# Reading a nanobody interface: variants against ribonuclease VapC

The target is the bacterial ribonuclease VapC: MTLVDTSVWLDHLRHRNGALVDLLGDDQVACHSFVVGELACGHLRNRREILSLLAALPQADVVEHDEALAFLATHGLPGMGLGWIDVHVLASAVLAGTTLWTLDGSLRRAAQRLRVAY

The starting binder is a nanobody (VHH) of 121 residues: QVQLVESGGGVVQPGRSLRLSCAASGFDPYLSLLGWYRQAPGKQRELVASIWDFFSKINYADSVKGRFTISRDNSKNTMYLQMNSLKPEDTAVYYCAKLAYGYNPEGEDYWGQGTQVTVSS

This is the structural model for those sequences.
């Protein structure tokens, strides 16, 4: 099971990512509600359809705000160039014991450090 | 403005092949759950095959597995049903469909007008 972040979804929607197609066919893709929210803030072609398709995927558990702050501190993540959504997505992957797939360099490095990188 | 137009139906002998086409417009077929249904006289409309490219899923009715193949040509916005080893039991009106799914409550099913397939000697 792989949690897929915003950068990979955007790549897929623009260029059809072959590895993501394979994961989707194998039922190995999870979705985070904050990633859906981040995509929804943009200008999506076929917005209604895409958001409804993402809602049909297995949903990652969202950690509470204070749990995410504790996670950030406990794992020494300040200063790694992570945004708040990145922290939430990473925390959800660690909590679920899933891998995290991202094209963002900072988030990938954090995921590698926490041994959840796809 | 969803439009679905079937073609390729006809009369053929048992054991022969036909390819049905469904020209689609007004939506993105890659994102959509698409299917072929059929209805024989006096019977209920039944699913034959479905394709959902976004999830890389294809399904077939047991009665057609190994004989029929559903496919899609994205460059032509066309869905196909290759029907091999046709039997008299395959005689029906065949419908192309864009299907709603439960987590999209504003979605509606859309159907083509149908194309007749008759398998007889």
């Amino acid at each position: 099971m792989t949690l897929v972040d915003t950068s990979v979804w955007l790549d897929h929607l623009r260029h059809r990512n072959g590895a993501l197609v394979d994961l989707l066919g194998d039922d190995q893709v999870a979705c985070h509600s904050f990633v859906v929210g981040e995509l929804a803030c943009g200008h999506l072609r076929n917005r209604r359809e895409i958001l409804s398709l993402l809602a049909a995927l297995p949903q990652a558990d969202v950690v509470e705000h204070d749990e995410a702050l504790a996670f950030l501190a406990t794992h020494g993540l300040p200063g790694m160039g992570l945004g708040w959504i990145d922290v939430h997505v990473l925390a959800s992957a660690v909590l679920a014991g899933t891998t995290l797939w991202t094209l963002d360099g900072s988030l990938r490095r954090a995921a590698q450090r926490l041994r959840v990188a796809y | 403005q969803v439009q679905l137009v079937e073609s390729g139906g006809g009369v053929v002998q048992p054991g022969r092949s036909l390819r049905l086409s469904c020209a689609a417009s007004g939506f993105d077929p890659y994102l959509s759950l698409l299917g072929w249904y059929r209805q024989a006289p006096g019977k209920q409309r039944e699913l034959v095959a479905s394709i959902w490219d976004f999830f890389s899923k294809i399904n077939y009715a047991d009665s057609v597995k190994g004989r029929f193949t559903i496919s899609r040509d994205n460059s032509k916005n066309t869905m196909y049903l290759q029907m091999n080893s046709l039997k008299p039991e395959d005689t029906a009106v065949y419908y192309c469909a864009k299907l709603a799914y439960g987590y999209n409550p504003e979605g509606e099913d859309y159907w083509g007008q149908g194309t007749q397939v008759t398998v007889s000697s």

The site on VapC is mostly helical. Its nonpolar side chains include Trp9, Leu24, Ile50, Leu53, Ala56 and Leu57, while His12, Arg16, Asp27, Arg48 and Ser52 offer polar or charged partners. Numbering is sequential along each chain, with no antibody scheme applied.

None of these nanobodies has been made or assayed; structures and binding effects alike are predictions. Each variant is built from the reference, the best design so far, and compared with it.

## 1. L31D

Problem: What happens when L31D places an aspartate in the binder's CDR1?

Solution: Predicted affinity falls sharply. In the reference, Leu31 rests against the target's Asn46, Ile50 and Leu53, whereas the variant has no reliable modelled pose. Burying a charge beside two hydrophobic side chains is probably costly, so Leu31 stays.

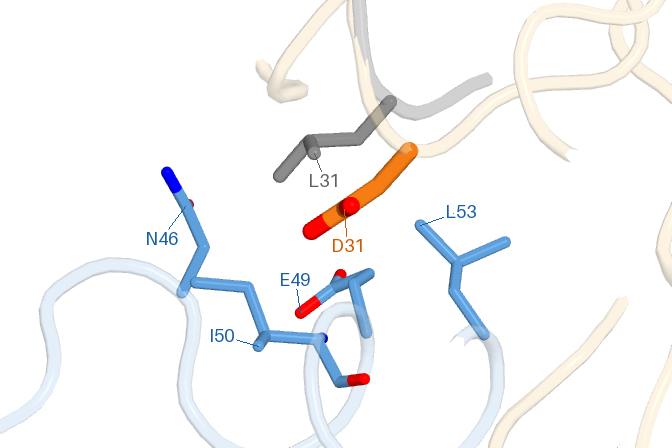
L31D laid onto the reference pose, with the old side chain in gray, the new one in orange and target residues Asn46, Glu49, Ile50 and Leu53 in blue. Throughout, dashed lines are the polar contacts of just the one model drawn; the text counts only contacts that most of the models share.

## 2. Y103Q/N104H

Problem: How does the binder fare with Y103Q/N104H in CDR3?

Solution: It is predicted to bind far worse, and its placement becomes uncertain. The binder's Tyr103 lies against target Ser52 and Ala56, while Asn104 has no steady partner. Losing the ring is a plausible cause, although the two mutations are not separated.

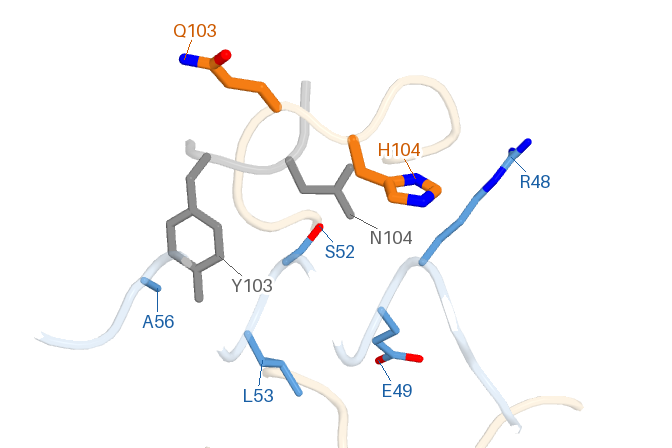
Y103Q/N104H with target residues Arg48, Glu49, Ser52, Leu53 and Ala56.

## 3. Y101L/Y103K

Problem: What follows when Y101L/Y103K replaces two CDR3 tyrosines?

Solution: Predicted affinity is much lower, with no dependable pose. In the reference, Tyr101 hydrogen-bonds to target Ser52 and touches Leu53, and Tyr103 covers the same helix. Two rings leave and a charge arrives, so this variant alone cannot assign the blame.

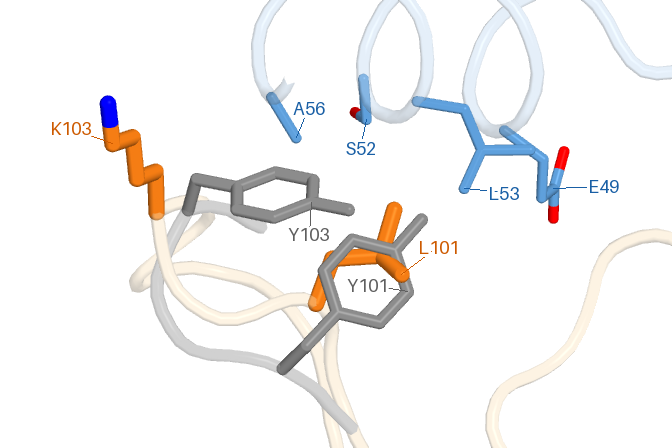
Y101L/Y103K with target residues Glu49, Ser52, Leu53 and Ala56.

## 4. D28L/F54L

Problem: D28L/F54L puts leucines into CDR1 and CDR2. What is the effect?

Solution: The pair is predicted to impair binding severely, leaving the complex poorly defined. The binder's Asp28 only grazes target Asn46, but Phe54 presses on target Leu53. A leucine may fail to fill the ring's space, though removing the aspartate could also disturb CDR1.

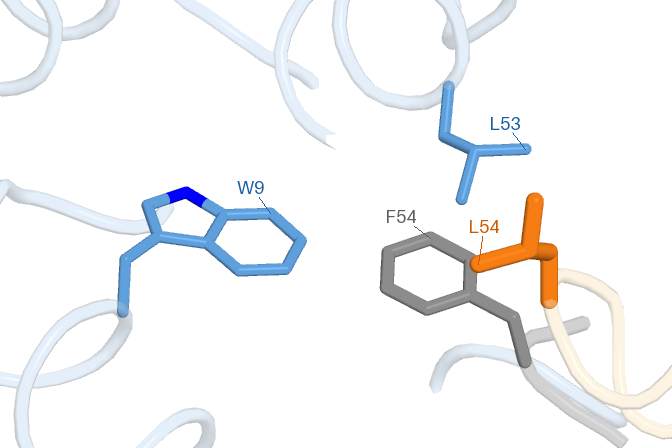
F54L laid onto the reference pose, with target residues Trp9 and Leu53.

## 5. Y101L/Y103G

Problem: Where does Y101L/Y103G, with leucine and glycine in CDR3, rank?

Solution: This variant is predicted to bind worse and cannot be placed reliably. Glycine has no side chain to replace Tyr103 against target Ser52 and Ala56, and it may loosen the loop. The drop is smaller than with Y101L/Y103K, a difference the contacts do not explain.

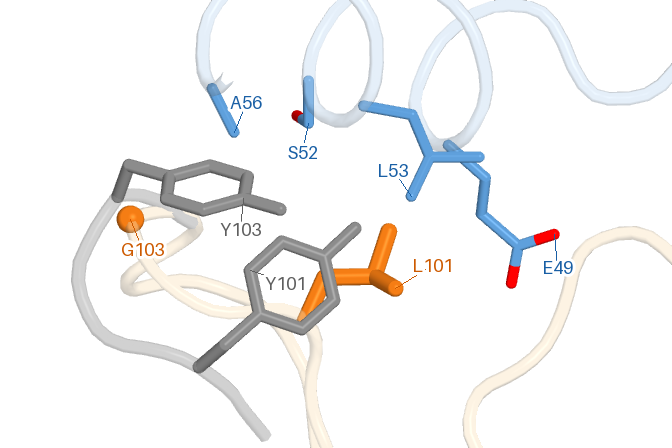
Y101L/Y103G beside the target's Glu49, Ser52, Leu53 and Ala56.

## 6. Y30F/Y103V

Problem: What does Y30F/Y103V do, with one mutation in CDR1 and another in CDR3?

Solution: Predicted affinity falls steeply, and no clear pose emerges. The binder's Tyr30 hydrogen-bonds to target His12 and leans on Arg16. Phenylalanine keeps that ring without its hydroxyl, while valine offers less packing surface than Tyr103. Either loss could matter.

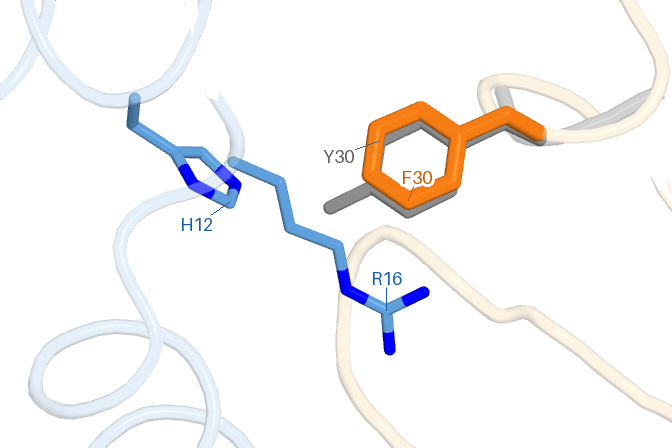
Y30F with target residues His12 and Arg16.

## 7. K57R/Y103K

Problem: How does K57R/Y103K, spanning CDR2 and CDR3, compare with the reference?

Solution: It is predicted to bind much worse, with an uncertain pose. The binder's Lys57 forms a salt bridge with target Asp27 and a hydrogen bond to the Gly25 backbone. Arginine preserves the charge, so suspicion falls on losing Tyr103, although K57R is never examined alone.

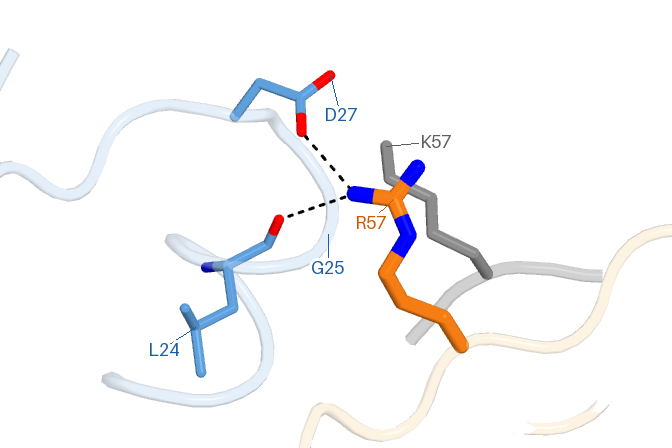
K57R with target residues Leu24, Gly25 and Asp27.

## 8. F55L

Problem: What comes of F55L, which exchanges one hydrophobic CDR2 residue for another?

Solution: Predicted affinity is far lower, and the starting design remains the reference. Its Phe55 sits against target Leu53 and Leu57, whereas the variant has no trustworthy placement. Hydrophobicity alone seems insufficient; the ring's reach and flat face probably matter.

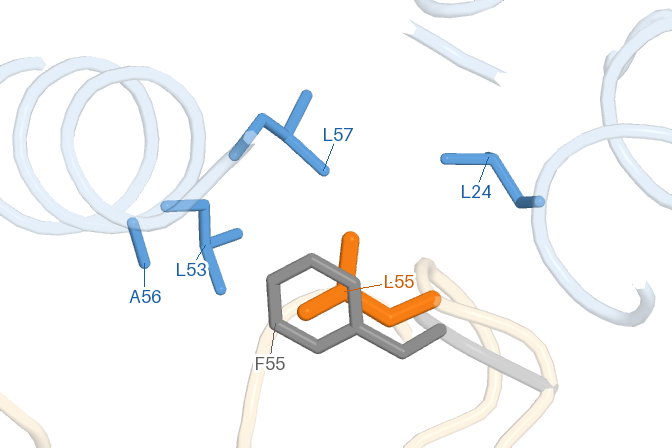
F55L with target residues Leu24, Leu53, Ala56 and Leu57.

## 9. G102P/N104D

Problem: What happens when G102P/N104D brings proline and aspartate into CDR3?

Solution: Predicted affinity rises, and this variant becomes the reference. Neither original residue contacts the target steadily, nor does Pro102, but Asp104 forms a salt bridge with target Arg48. Elsewhere, the binder's Glu106 loses its bridge to that arginine and Phe54 gains contact with target Trp9. The new charge pairing may help, as may a loop stiffened by proline; their shares are unknown.

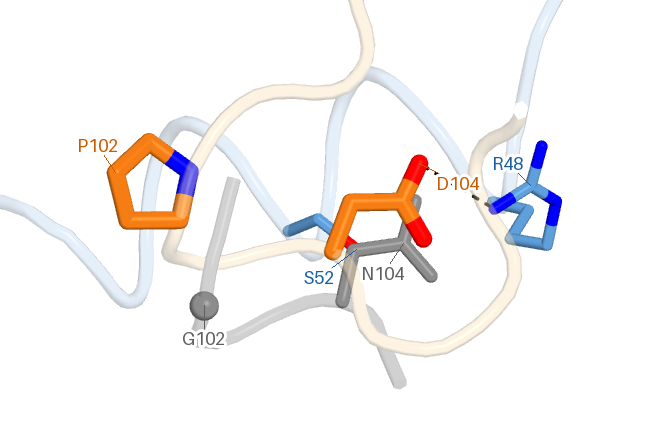
G102P/N104D with target residues Arg48 and Ser52.

## 10. F55L

Problem: How does F55L in CDR2 behave on the new reference?

Solution: Again it is predicted to impair binding greatly. Phe55 still meets target Leu53 and Leu57 in the reference, and leucine again leaves the pose unresolved. The altered CDR3 apparently cannot compensate for the missing ring, so Phe55 is kept.

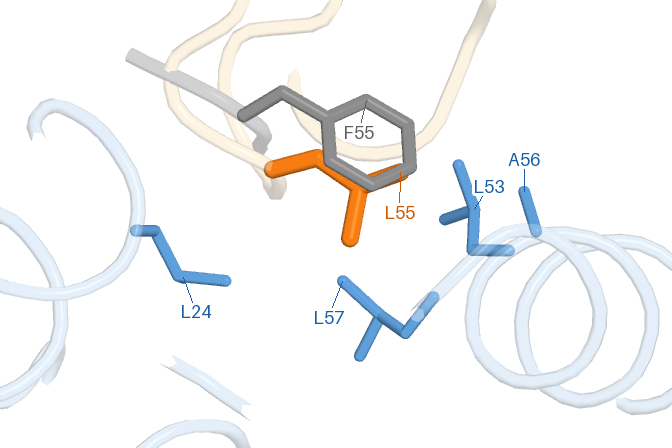
F55L beside the target's Leu24, Leu53, Ala56 and Leu57.

## 11. L31W

Problem: What does a larger CDR1 side chain do in L31W?

Solution: The variant is predicted to bind far worse, without a convincing pose. Tryptophan is probably too bulky for the space Leu31 occupies among target Asn46, Ile50 and Leu53. Together with L31D, this suggests that both size and nonpolar character count.

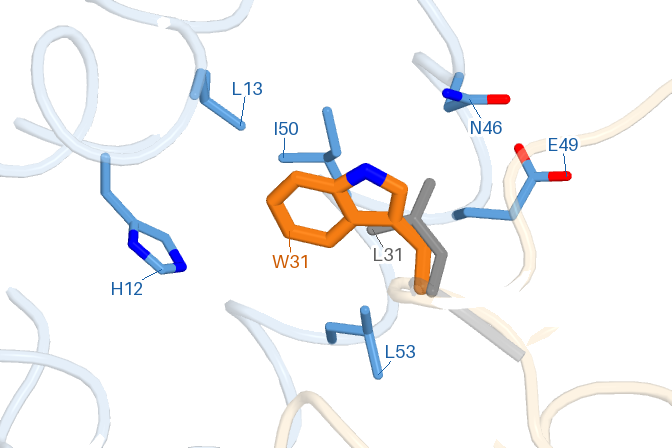
L31W with target residues including Asn46, Ile50 and Leu53.

## 12. Y30I/Y101W

Problem: Y30I/Y101W shrinks a CDR1 residue and enlarges one in CDR3. What results?

Solution: Predicted affinity falls a long way, and the binding geometry is unclear. Isoleucine cannot reproduce Tyr30's hydrogen bond to target His12. Tyr101, which in this reference touches target Ser52 and Leu53 and hydrogen-bonds to the latter's backbone, gives way to a ring that may crowd the helix. Either mutation could be responsible.

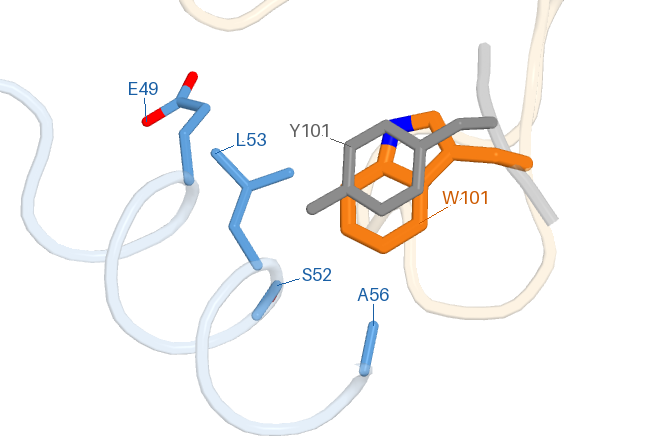
Y101W with target residues Glu49, Ser52, Leu53 and Ala56.

## 13. F54E/G107Y

Problem: How does the binder respond to F54E/G107Y in CDR2 and CDR3?

Solution: Its predicted affinity is much lower, with no settled pose. The binder's Phe54 lies against target Trp9 and Leu53, nonpolar company that probably suits glutamate poorly. Gly107 merely brushes target Arg48, but a tyrosine there could also reshape the loop.

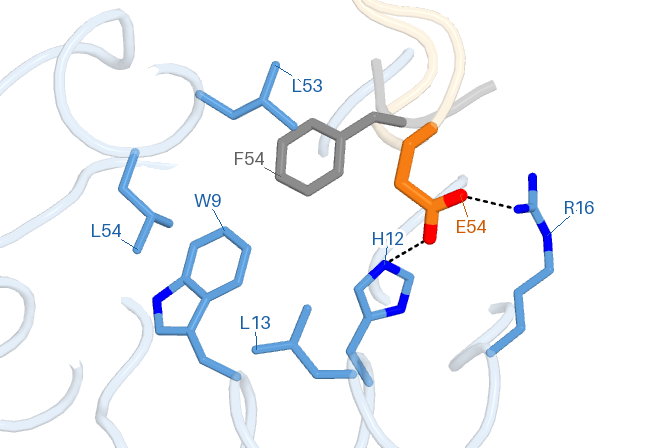
F54E with target residues including Trp9, Leu53 and Leu54.

## 14. L31Q/K57Q

Problem: What is the effect of glutamines in CDR1 and CDR2, as in L31Q/K57Q?

Solution: They are predicted to impair binding heavily, and the reference stands. The variant cannot be positioned with confidence. Gln31 puts a polar amide where leucine meets target Ile50 and Leu53, and Gln57 lacks the charge that pairs with target Asp27. Both plausibly contribute.

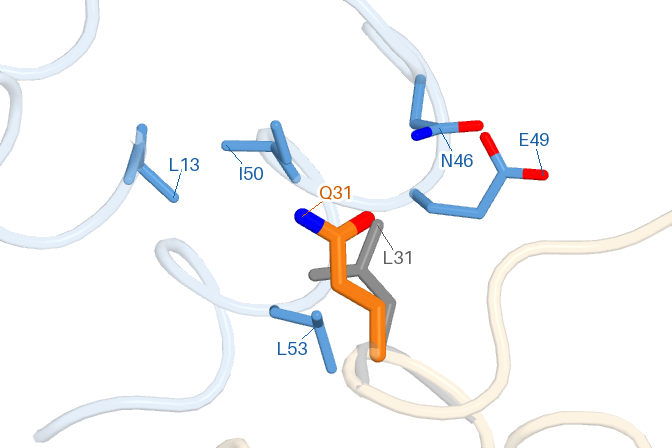
L31Q laid onto the reference pose, with target residues including Asn46, Ile50 and Leu53.

## 15. Y101L

Problem: What does the CDR3 mutation Y101L do by itself?

Solution: It is predicted to improve binding and is carried forward. Leu101 gives up tyrosine's hydrogen bond to the target's Leu53 backbone, keeps the packing against Ser52 and Leu53, and adds Glu49. The binder's Leu31 also reaches Glu49, while Phe54 and Phe55 both gain target Leu24. A smaller side chain may let the loops settle more snugly.

This points to the loss of Tyr103 as the likelier problem in variants 3 and 5, although those also lack G102P/N104D.

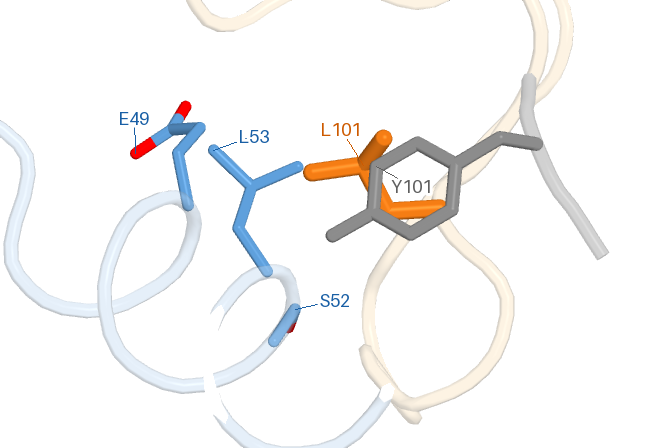
Y101L with target residues Glu49, Ser52 and Leu53.

## 16. W52L/E106D

Problem: What happens when W52L/E106D shortens side chains in CDR2 and CDR3?

Solution: Predicted affinity is higher, so both mutations join the reference. The binder's Leu52 contacts target Leu53, as the tryptophan does. Asp106 keeps a backbone hydrogen bond to target Arg48 but loses the salt bridge that Glu106 has regained in the preceding reference, and Leu31 loses target Glu49. These contacts do not explain the gain, and neither mutation can be credited alone.

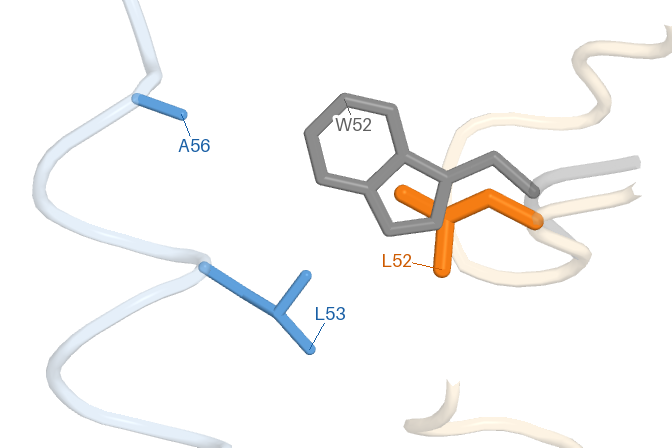
W52L with target residues Leu53 and Ala56.

## The resulting design

The best design overall carries W52L/Y101L/G102P/N104D/E106D. It is predicted to bind far better than the start, with a confidently modelled interface.

Its sequence is: QVQLVESGGGVVQPGRSLRLSCAASGFDPYLSLLGWYRQAPGKQRELVASILDFFSKINYADSVKGRFTISRDNSKNTMYLQMNSLKPEDTAVYYCAKLALPYDPDGEDYWGQGTQVTVSS

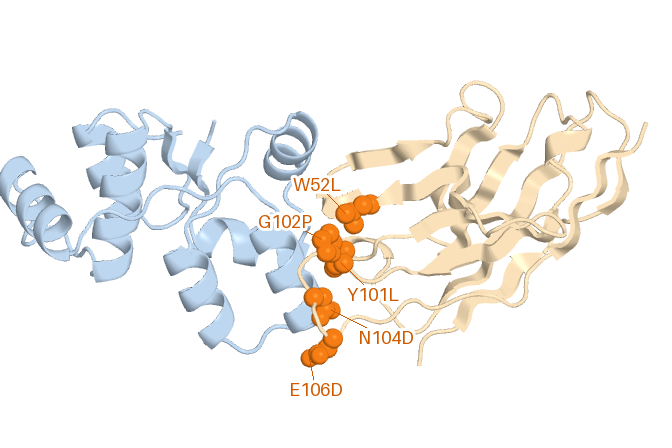
The final complex, with the target in pale blue, the binder in pale orange and side chains that differ from the start as orange spheres.

## What this target wants from a binder

The predictions favor a hydrophobic cluster around target Leu53, built from binder positions 31, 52, 54, 55 and 101. Leucine suits 31 and 101 and is accommodated at 52. Phenylalanine is preferred at 55 and probably at 54, where the rings together also cover target Trp9, Leu24, Ala56 and Leu57.

Around this cluster, the favored design keeps Tyr30 against target His12 and Arg16, and Tyr103 against target Ala55 and Ala56. Its Lys57 and Asp104 pair with target Asp27 and Arg48, respectively, and Pro102 may steady CDR3. Support for these choices comes from paired mutations and is less direct. The binder's framework Arg72 lies near target Arg16, a possible repulsion that no variant probes.

The predictions argue against aspartate, tryptophan and probably glutamine at binder position 31, and against trimming Phe55 to leucine. Replacing the ring at 54 or 103 also looks risky, since every variant that does so has lower predicted affinity.